Researcher: What surface does the binder cover on this target, a flavodoxin domain-containing protein from an unclassified Candidatus Dependentiae bacterium?

The target sequence: MKSLILYKSKYGSSKQYAQWLNQEINSDIFELDKCPSLENYNVIILGGGVYMGKINGSDFISKNWDALKNKKVILFSTSGAEPGTPEVMGFYENSLPQEIRTQIRYFSLSGACSYKDLTFLHKILSFIGSLLLKDPVKKHEMRYGFNRVKKENINPILDYIKTLLMGNISIS

The starting 82-residue minibinder: SPAAEGMTDAEREAKFEAELSVEEQKLYALAMKIAANGGNISPADRKMLRKLLRNIQRVYKKYDIDDEQAMFMIEMLLEVLQ

Computed backbone of the complex, before any changes:
């Protein structure tokens, strides 16, 4: 069984998780824009961050569904939202129609917000946060960022892949 | 991304910056209005703030520009503004 790992974004949490998965399983890894032929892969893993309440890059699944529907498809998101919440499920529900969602596997992974050079937009957003946020944890994260990226966060995905390997994928 | 097809990286970034600047100036003006009102936000300004934040996300998506910090900050604010 050969896995293809695709990630949307050159720099960020999704790439890091994709790299850790690639170290642990028999797989090829590509940036989504450089996706190879799907023909030789039985498992497709796609990861992306959340933009506008949707998982970036997830439209690849709907656009290529005819090629993907007979494969095992895994989608993971990265965001600041708490895994297992209605908010996180909302990202998934906004990204793909129910018909597809019932046929693939989704995992929400914790992301990071590493502060870089502050732009004008970052300064405006931080100022608005200072006016509107009341929760001290959120105020702290808005001002200083956070990093919840851990290698162990991929373990549920690895566990799922192990169930596929344990003798259920020999027919495709 | 659909909007970025057929552009050089420099053209894409320049169009992104121009379109982002329009939304940034509106956002700044609204932020100053809220601050002048002691941090209190009217229902109309709350609706406008949500709209501006979503527009900014669309500009990033349109030109396929990554800014994890901006996206995190915007999502946090949108959550509070619901």
């Amino acid at each position: 069984m050969k896995s293809l790992i695709l990630y949307k974004s050159k720099y960020g949490s999704s790439k890091q998780y994709a790299q850790w998965l690639n170290q642990e399983i028999n797989s090829d890894i590509f940036e989504l824009d450089k996706c190879p032929s799907l023909e030789n892969y039985n498992v497709i893993i796609l990861g992306g961050g959340v933009y506008m309440g949707k998982i970036n890059g997830s439209d690849f699944i709907s656009k290529n569904w005819d090629a993907l529907k007979n494969k095992k498809v895994i989608l993971f998101s990265t965001s600041g939202a708490e895994p297992g919440t209605p908010e996180v499920m909302g990202f998934y529900e906004n990204s793909l129609p129910q018909e597809i969602r019932t046929q693939i596997r989704y995992f929400s992974l914790s992301g990071a917000c590493s502060y870089k050079d502050l732009t004008f937009l970052h300064k405006i957003l931080s100022f608005i946060g200072s006016l509107l946020l009341k929760d001290p944890v959120k105020k702290h994260e808005m001002r200083y960022g956070f990093n919840r990226v851990k290698k162990e966060n991929i373990n549920p995905i690895l566990d799922y892949i192990k169930t596929l390997l344990m003798g259920n994928i020999s027919i495709s | 991304s659909p909007a970025a097809e057929g552009m050089t990286d420099a053209e894409r970034e320049a169009k992104f910056e121009a379109e982002l600047s329009v939304e940034e100036q509106k956002l700044y003006a609204l932020a100053m209005k809220i601050a002048a009102n002691g941090g209190n936000i009217s229902p109309a300004d709350r609706k406008m703030l949500r709209k501006l934040l979503r527009n900014i996300q669309r500009v990033y998506k349109k030109y396929d520009i990554d800014d994890e910090q901006a996206m995190f900050m915007i999502e946090m604010l949108l959550e509070v503004l619901q």

Modeller: It covers a largely hydrophobic stretch from target F120 to L133, along with nearby K138, E141, M142 and F146 and the loops around Y11, Y51 and C113. All three binder helices take part. The structures and the effects of mutations are computational predictions for this interface, not measurements.

Researcher: How's predicted binding affected by Y28F, in binder helix 1?

Modeller: It isn't, really. Either ring lies against target F120 and I124, so the hydroxyl seems dispensable. The starting design remains our template, the best so far.

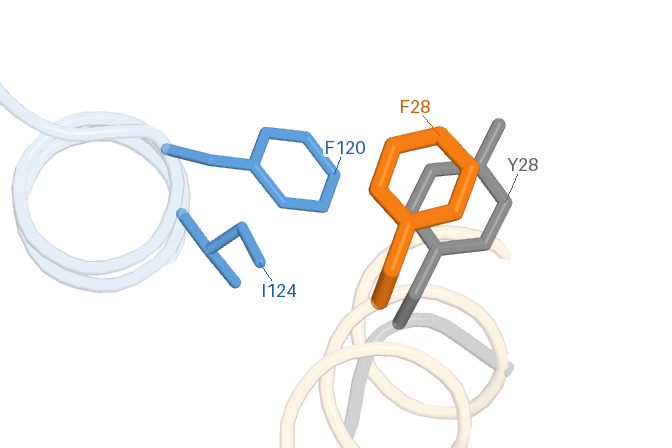
Y28F beside target F120 and I124, with the old side chain gray, the new one orange and target residues blue. The close-ups each come from a single predicted structure, whose polar contacts are dashed; only those that persist from model to model count as bonds in the text.

Researcher: True or false: with E75K, in helix 3, the binder is no longer predicted to bind as well as the template.

Modeller: False; it does about as well. E75 only grazes target V50, M52 and G53. Lysine forms a salt bridge with target E87, but that brings no net gain, and E75 stays.

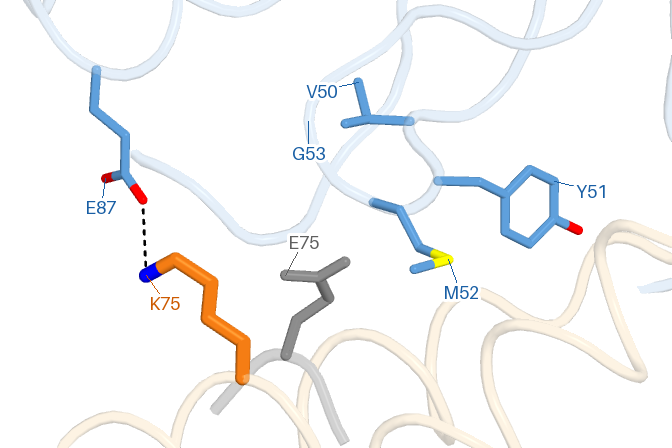
E75K with target V50, M52, G53 and E87.

Researcher: Is modelled binding preserved, improved or reduced following A31V in helix 1 plus I74L in helix 3?

Modeller: Preserved. Position 31 still meets target F127 and I128, and position 74 still meets L125. Binder I41 and V80 gain hydrophobic contacts while M32, I34 and L49 lose some, which may even out. Neither mutation is kept.

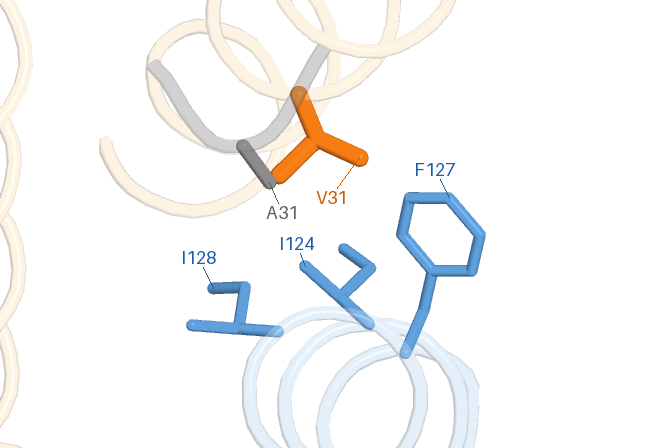
A31V near target I124, F127 and I128.

Researcher: If we swap in E68K, in helix 3, is the binder expected to hold on any differently?

Modeller: Not really. E68 hydrogen-bonds to the backbone of target S13, whereas lysine merely brushes C113. Binder K61 also loses its bond to target N56. The contacts don't explain why these losses are tolerated, and the template is unchanged.

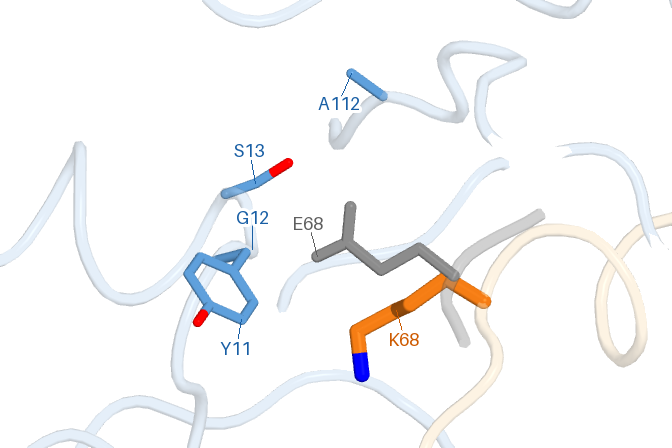
E68K near target Y11, G12 and S13.

Researcher: How's computed binding affected by D66E, in the loop before helix 3, together with Q69A in that helix?

Modeller: Positively. D66 hydrogen-bonds to target Y51; the longer glutamate instead bonds to S9 and the backbone of K10 and Y11. That suits a carboxylate, since flavodoxin folds typically use this loop to hold a phosphate. Alanine at 69 keeps target Y115 and H122 but gives up C113. Neither mutation appears alone, so the credit belongs to the pair, and both enter the template.

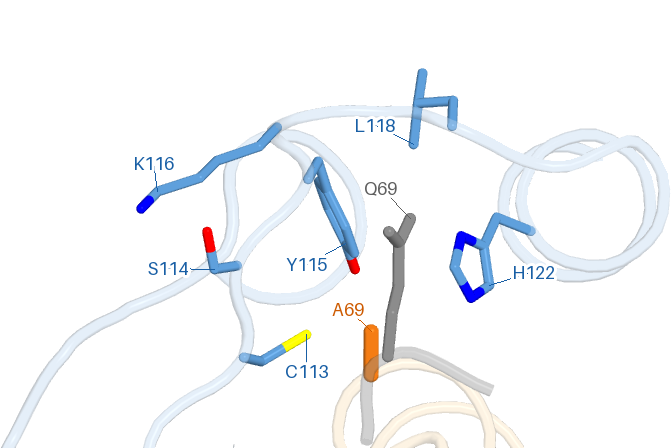
Q69A with target C113, Y115 and H122.

Researcher: True or false: with M32A, in helix 1, the modelled binder no longer binds as well as this template.

Modeller: False; it binds about equally well. Methionine rests on target F127 and alanine has no lasting contact, so that packing probably contributes little. M32 stays.

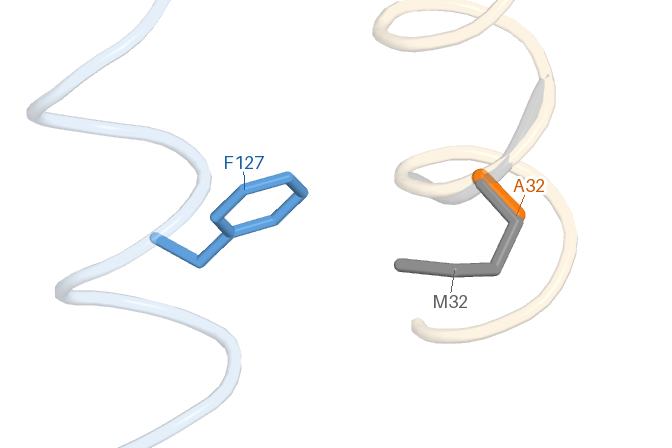
M32A beside target F127.

Researcher: Is predicted binding preserved, improved or reduced following A35R, in the same helix?

Modeller: Preserved. Alanine touches target F127 and L131, and arginine keeps only F127. The site apparently has room for a long, charged side chain without rewarding it, so A35 remains.

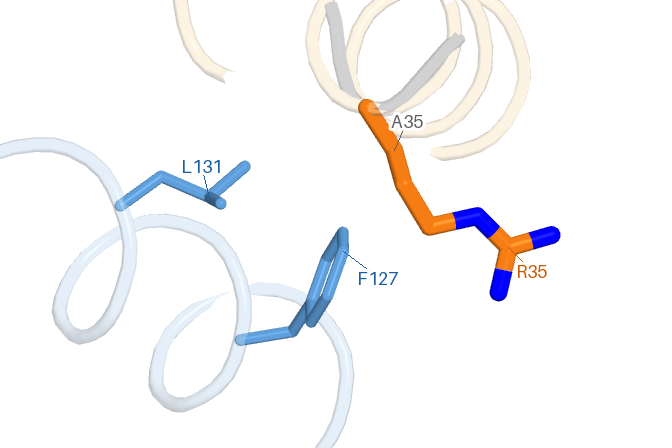
A35R with target F127 and L131.

Researcher: If we swap in R58K, in helix 2, does the predicted hold change?

Modeller: Not really. Both residues lean on target M52, plausibly through the hydrocarbon portion they share. We keep R58.

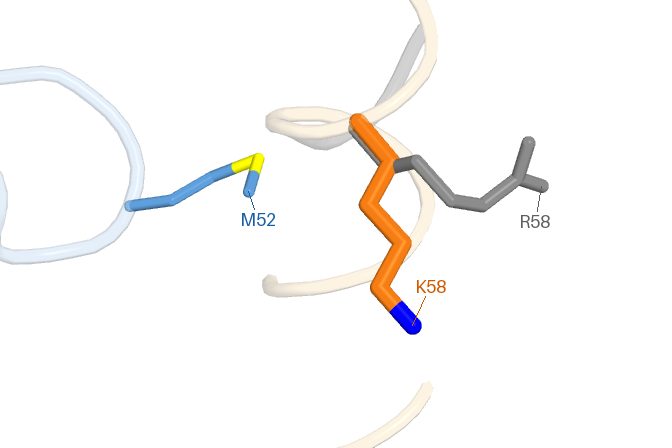
R58K beside target M52.

Researcher: How's modelled binding affected by F72K, in helix 3?

Modeller: Negatively. Phenylalanine sits among target G80, C113, E141 and F146, while lysine retains only G80 and F146. A flexible, charged chain probably fills this pocket less well than a ring. Binder E66 also loses its bonds to the target K10 and Y11 backbone, and new polar contacts from binder D9 and D64 don't make up the difference. F72 stays.

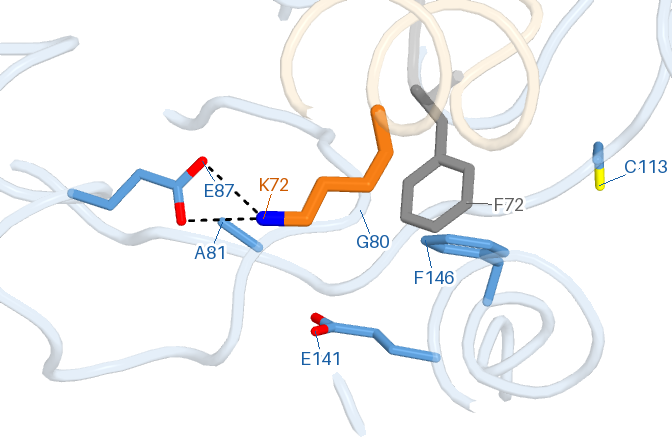
F72K among target G80, C113, E141 and F146.

Researcher: True or false: with M76Q, one turn further along, the binder is no longer expected to bind as well as the template.

Modeller: False; it is about level. Methionine touches target L133, K138 and M142, and glutamine only M142. The lost packing seems to cost little, but the template keeps M76.

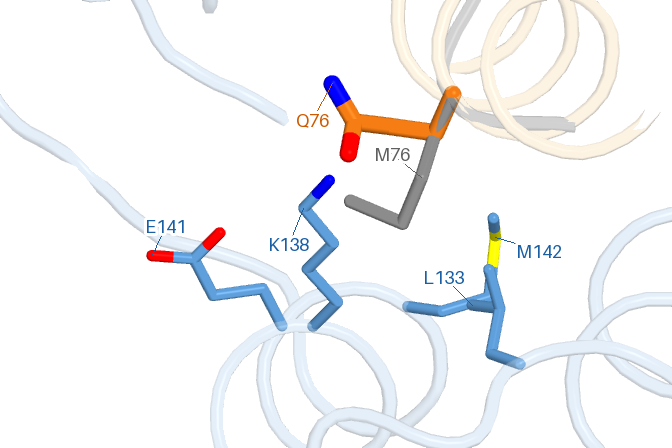
M76Q with target L133, K138 and M142.

Researcher: Is computed binding preserved, improved or reduced following M73F, also in helix 3?

Modeller: Reduced. Methionine fits among target Y115, H122, L125, S126 and M142. Phenylalanine trades H122 and S126 for C113 and E141, and binder L77 loses touch with target L125. The rigid ring probably cannot follow the space as methionine does, so M73 stays.

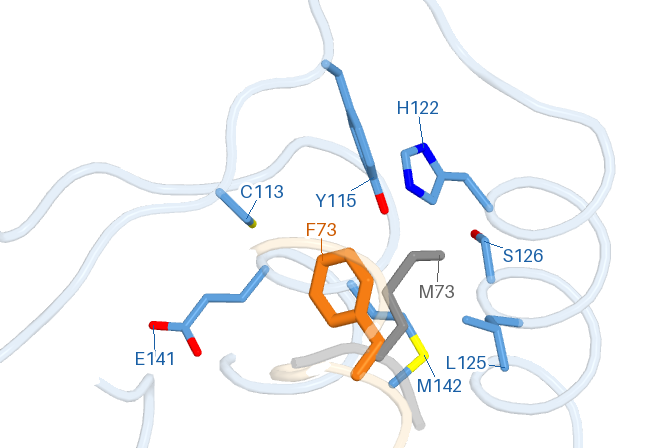
M73F among target C113, Y115, H122, L125, S126, E141 and M142.

Researcher: If we swap in E24Q and A35I, both in helix 1, does the modelled binder hold on any differently?

Modeller: Not really. E24 lies against target F120 and L121; glutamine leaves F120 but hydrogen-bonds to the L121 backbone, as glutamate does in several other designs. Isoleucine at 35 keeps target F127 and loses L131. Neither is carried forward.

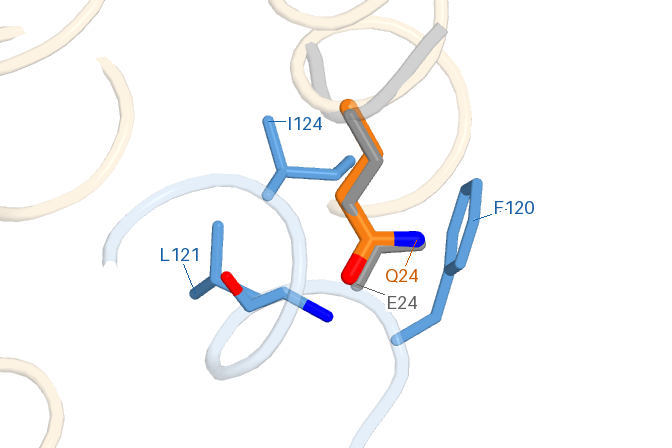
E24Q near target F120, L121 and I124.

Researcher: How's predicted binding affected by F72W?

Modeller: Positively. Tryptophan keeps phenylalanine's contacts with target G80, C113, E141 and F146 and also reaches M142. The larger ring likely fills the pocket more fully, which fits lysine's poorer showing there. Binder M76 loses contact with target L133. W72 joins the template.

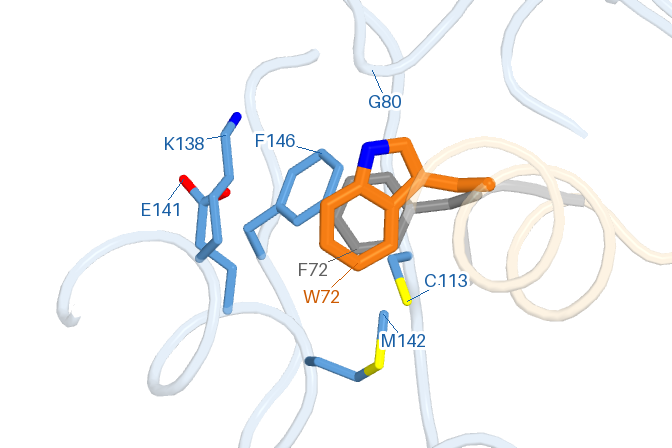
F72W among target G80, C113, E141, M142 and F146.

Researcher: True or false: with E24L and E75K together, the binder is no longer predicted to bind as well as the template.

Modeller: True; it binds less well. Leucine still touches target L121 but cannot hydrogen-bond to its backbone as E24 does here. At 75, a bond to the target G53 backbone gives way to a salt bridge with E87. E75K alone is neutral on the starting design, which casts suspicion on E24L, but the template has changed and either could be responsible. Both are dropped.

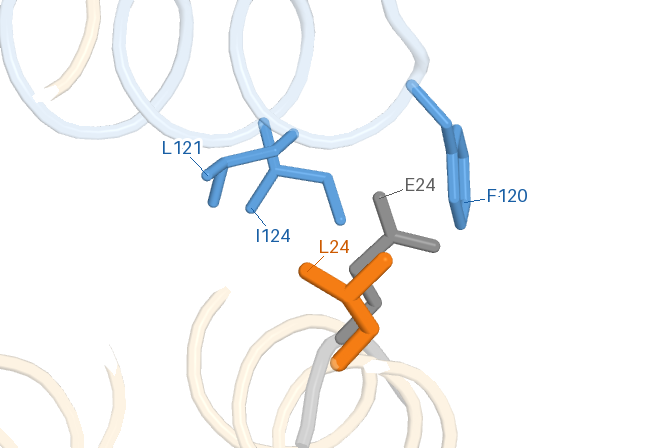
E24L near target F120, L121 and I124.

Researcher: Is modelled binding preserved, improved or reduced following M76Q, now with W72 present?

Modeller: Improved. Methionine here touches target K138 and M142. Glutamine keeps M142 and hydrogen-bonds to K138, a bond it lacks alongside F72. With the L133 contact already gone, it also has less packing to give up. That may be why the same mutation is neutral on one template and helpful on another. Q76 is kept.

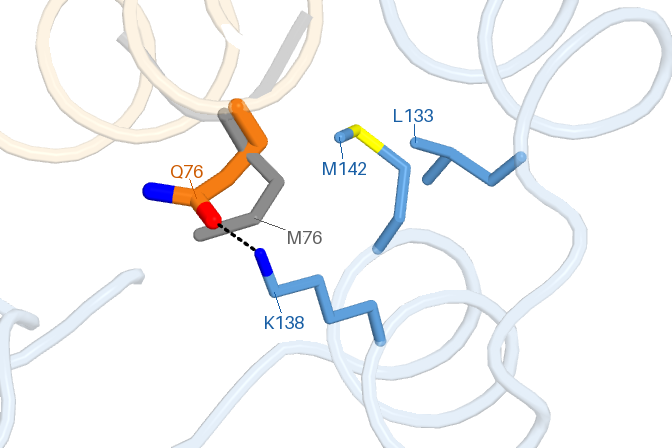
M76Q with target L133, K138 and M142.

Researcher: If we swap in M73Q, is the binder expected to hold on any differently?

Modeller: Yes, it holds on less well. Like methionine, glutamine touches target Y115, L125 and M142, and it adds hydrogen bonds to Y115 and the H122 backbone. These probably fail to repay the cost of putting an amide in hydrophobic surroundings. Together with M73F, this suggests a need for both flexibility and nonpolar character. M73 stays.

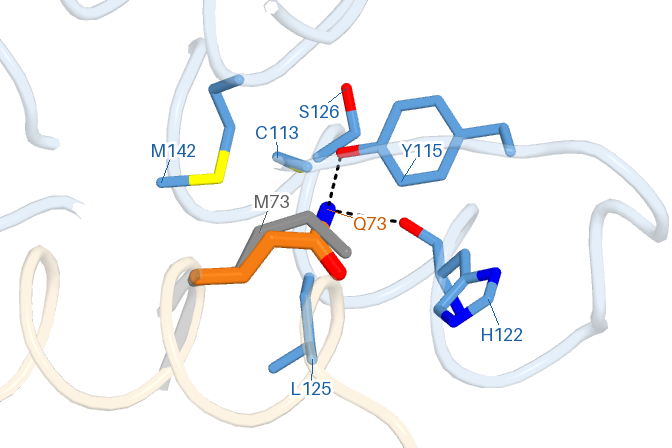
M73Q among target Y115, H122, L125 and M142.

Researcher: Which design is best overall?

Modeller: The one carrying D66E, Q69A, F72W and M76Q, which is predicted to bind far better than the start, with a confidently modelled interface.

Its sequence: SPAAEGMTDAEREAKFEAELSVEEQKLYALAMKIAANGGNISPADRKMLRKLLRNIQRVYKKYDIEDEAAMWMIEQLLEVLQ

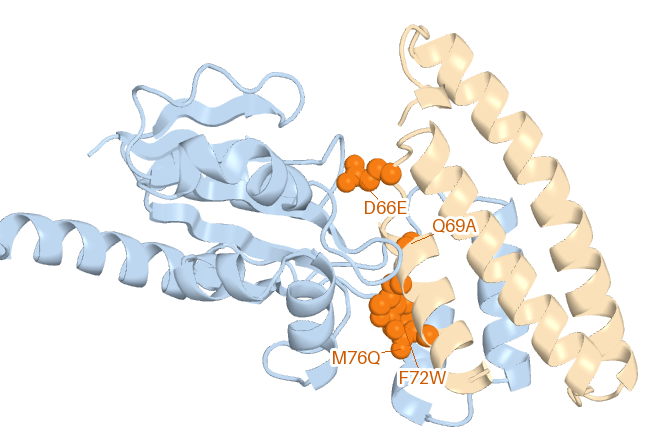
The final complex, with the target pale blue, the binder pale orange and the side chains that differ from the start as orange spheres.

Researcher: What does this target want from a binder?

Modeller: The predictions favor careful fitting along helix 3 and the loop before it. They favor tryptophan at 72, against target G80, C113, M142 and F146, and methionine at 73, among Y115, H122, L125 and M142. With W72 present, glutamine suits 76, where it can bond to target K138. Glutamate at 66, reaching the target's S9 to Y11 loop, is favored as a pair with a small alanine at 69.

Helix 1 covers target F120 to L131 with mostly hydrophobic side chains, and the substitutions at 28, 31, 32 and 35 make little predicted difference, as do those at 58, 68 and 74 elsewhere. The predictions argue against lysine at 72, phenylalanine or glutamine at 73, and leucine at 24 combined with lysine at 75. They also suggest that an added salt bridge or hydrogen bond is no guarantee of a gain unless the side chain suits its surroundings.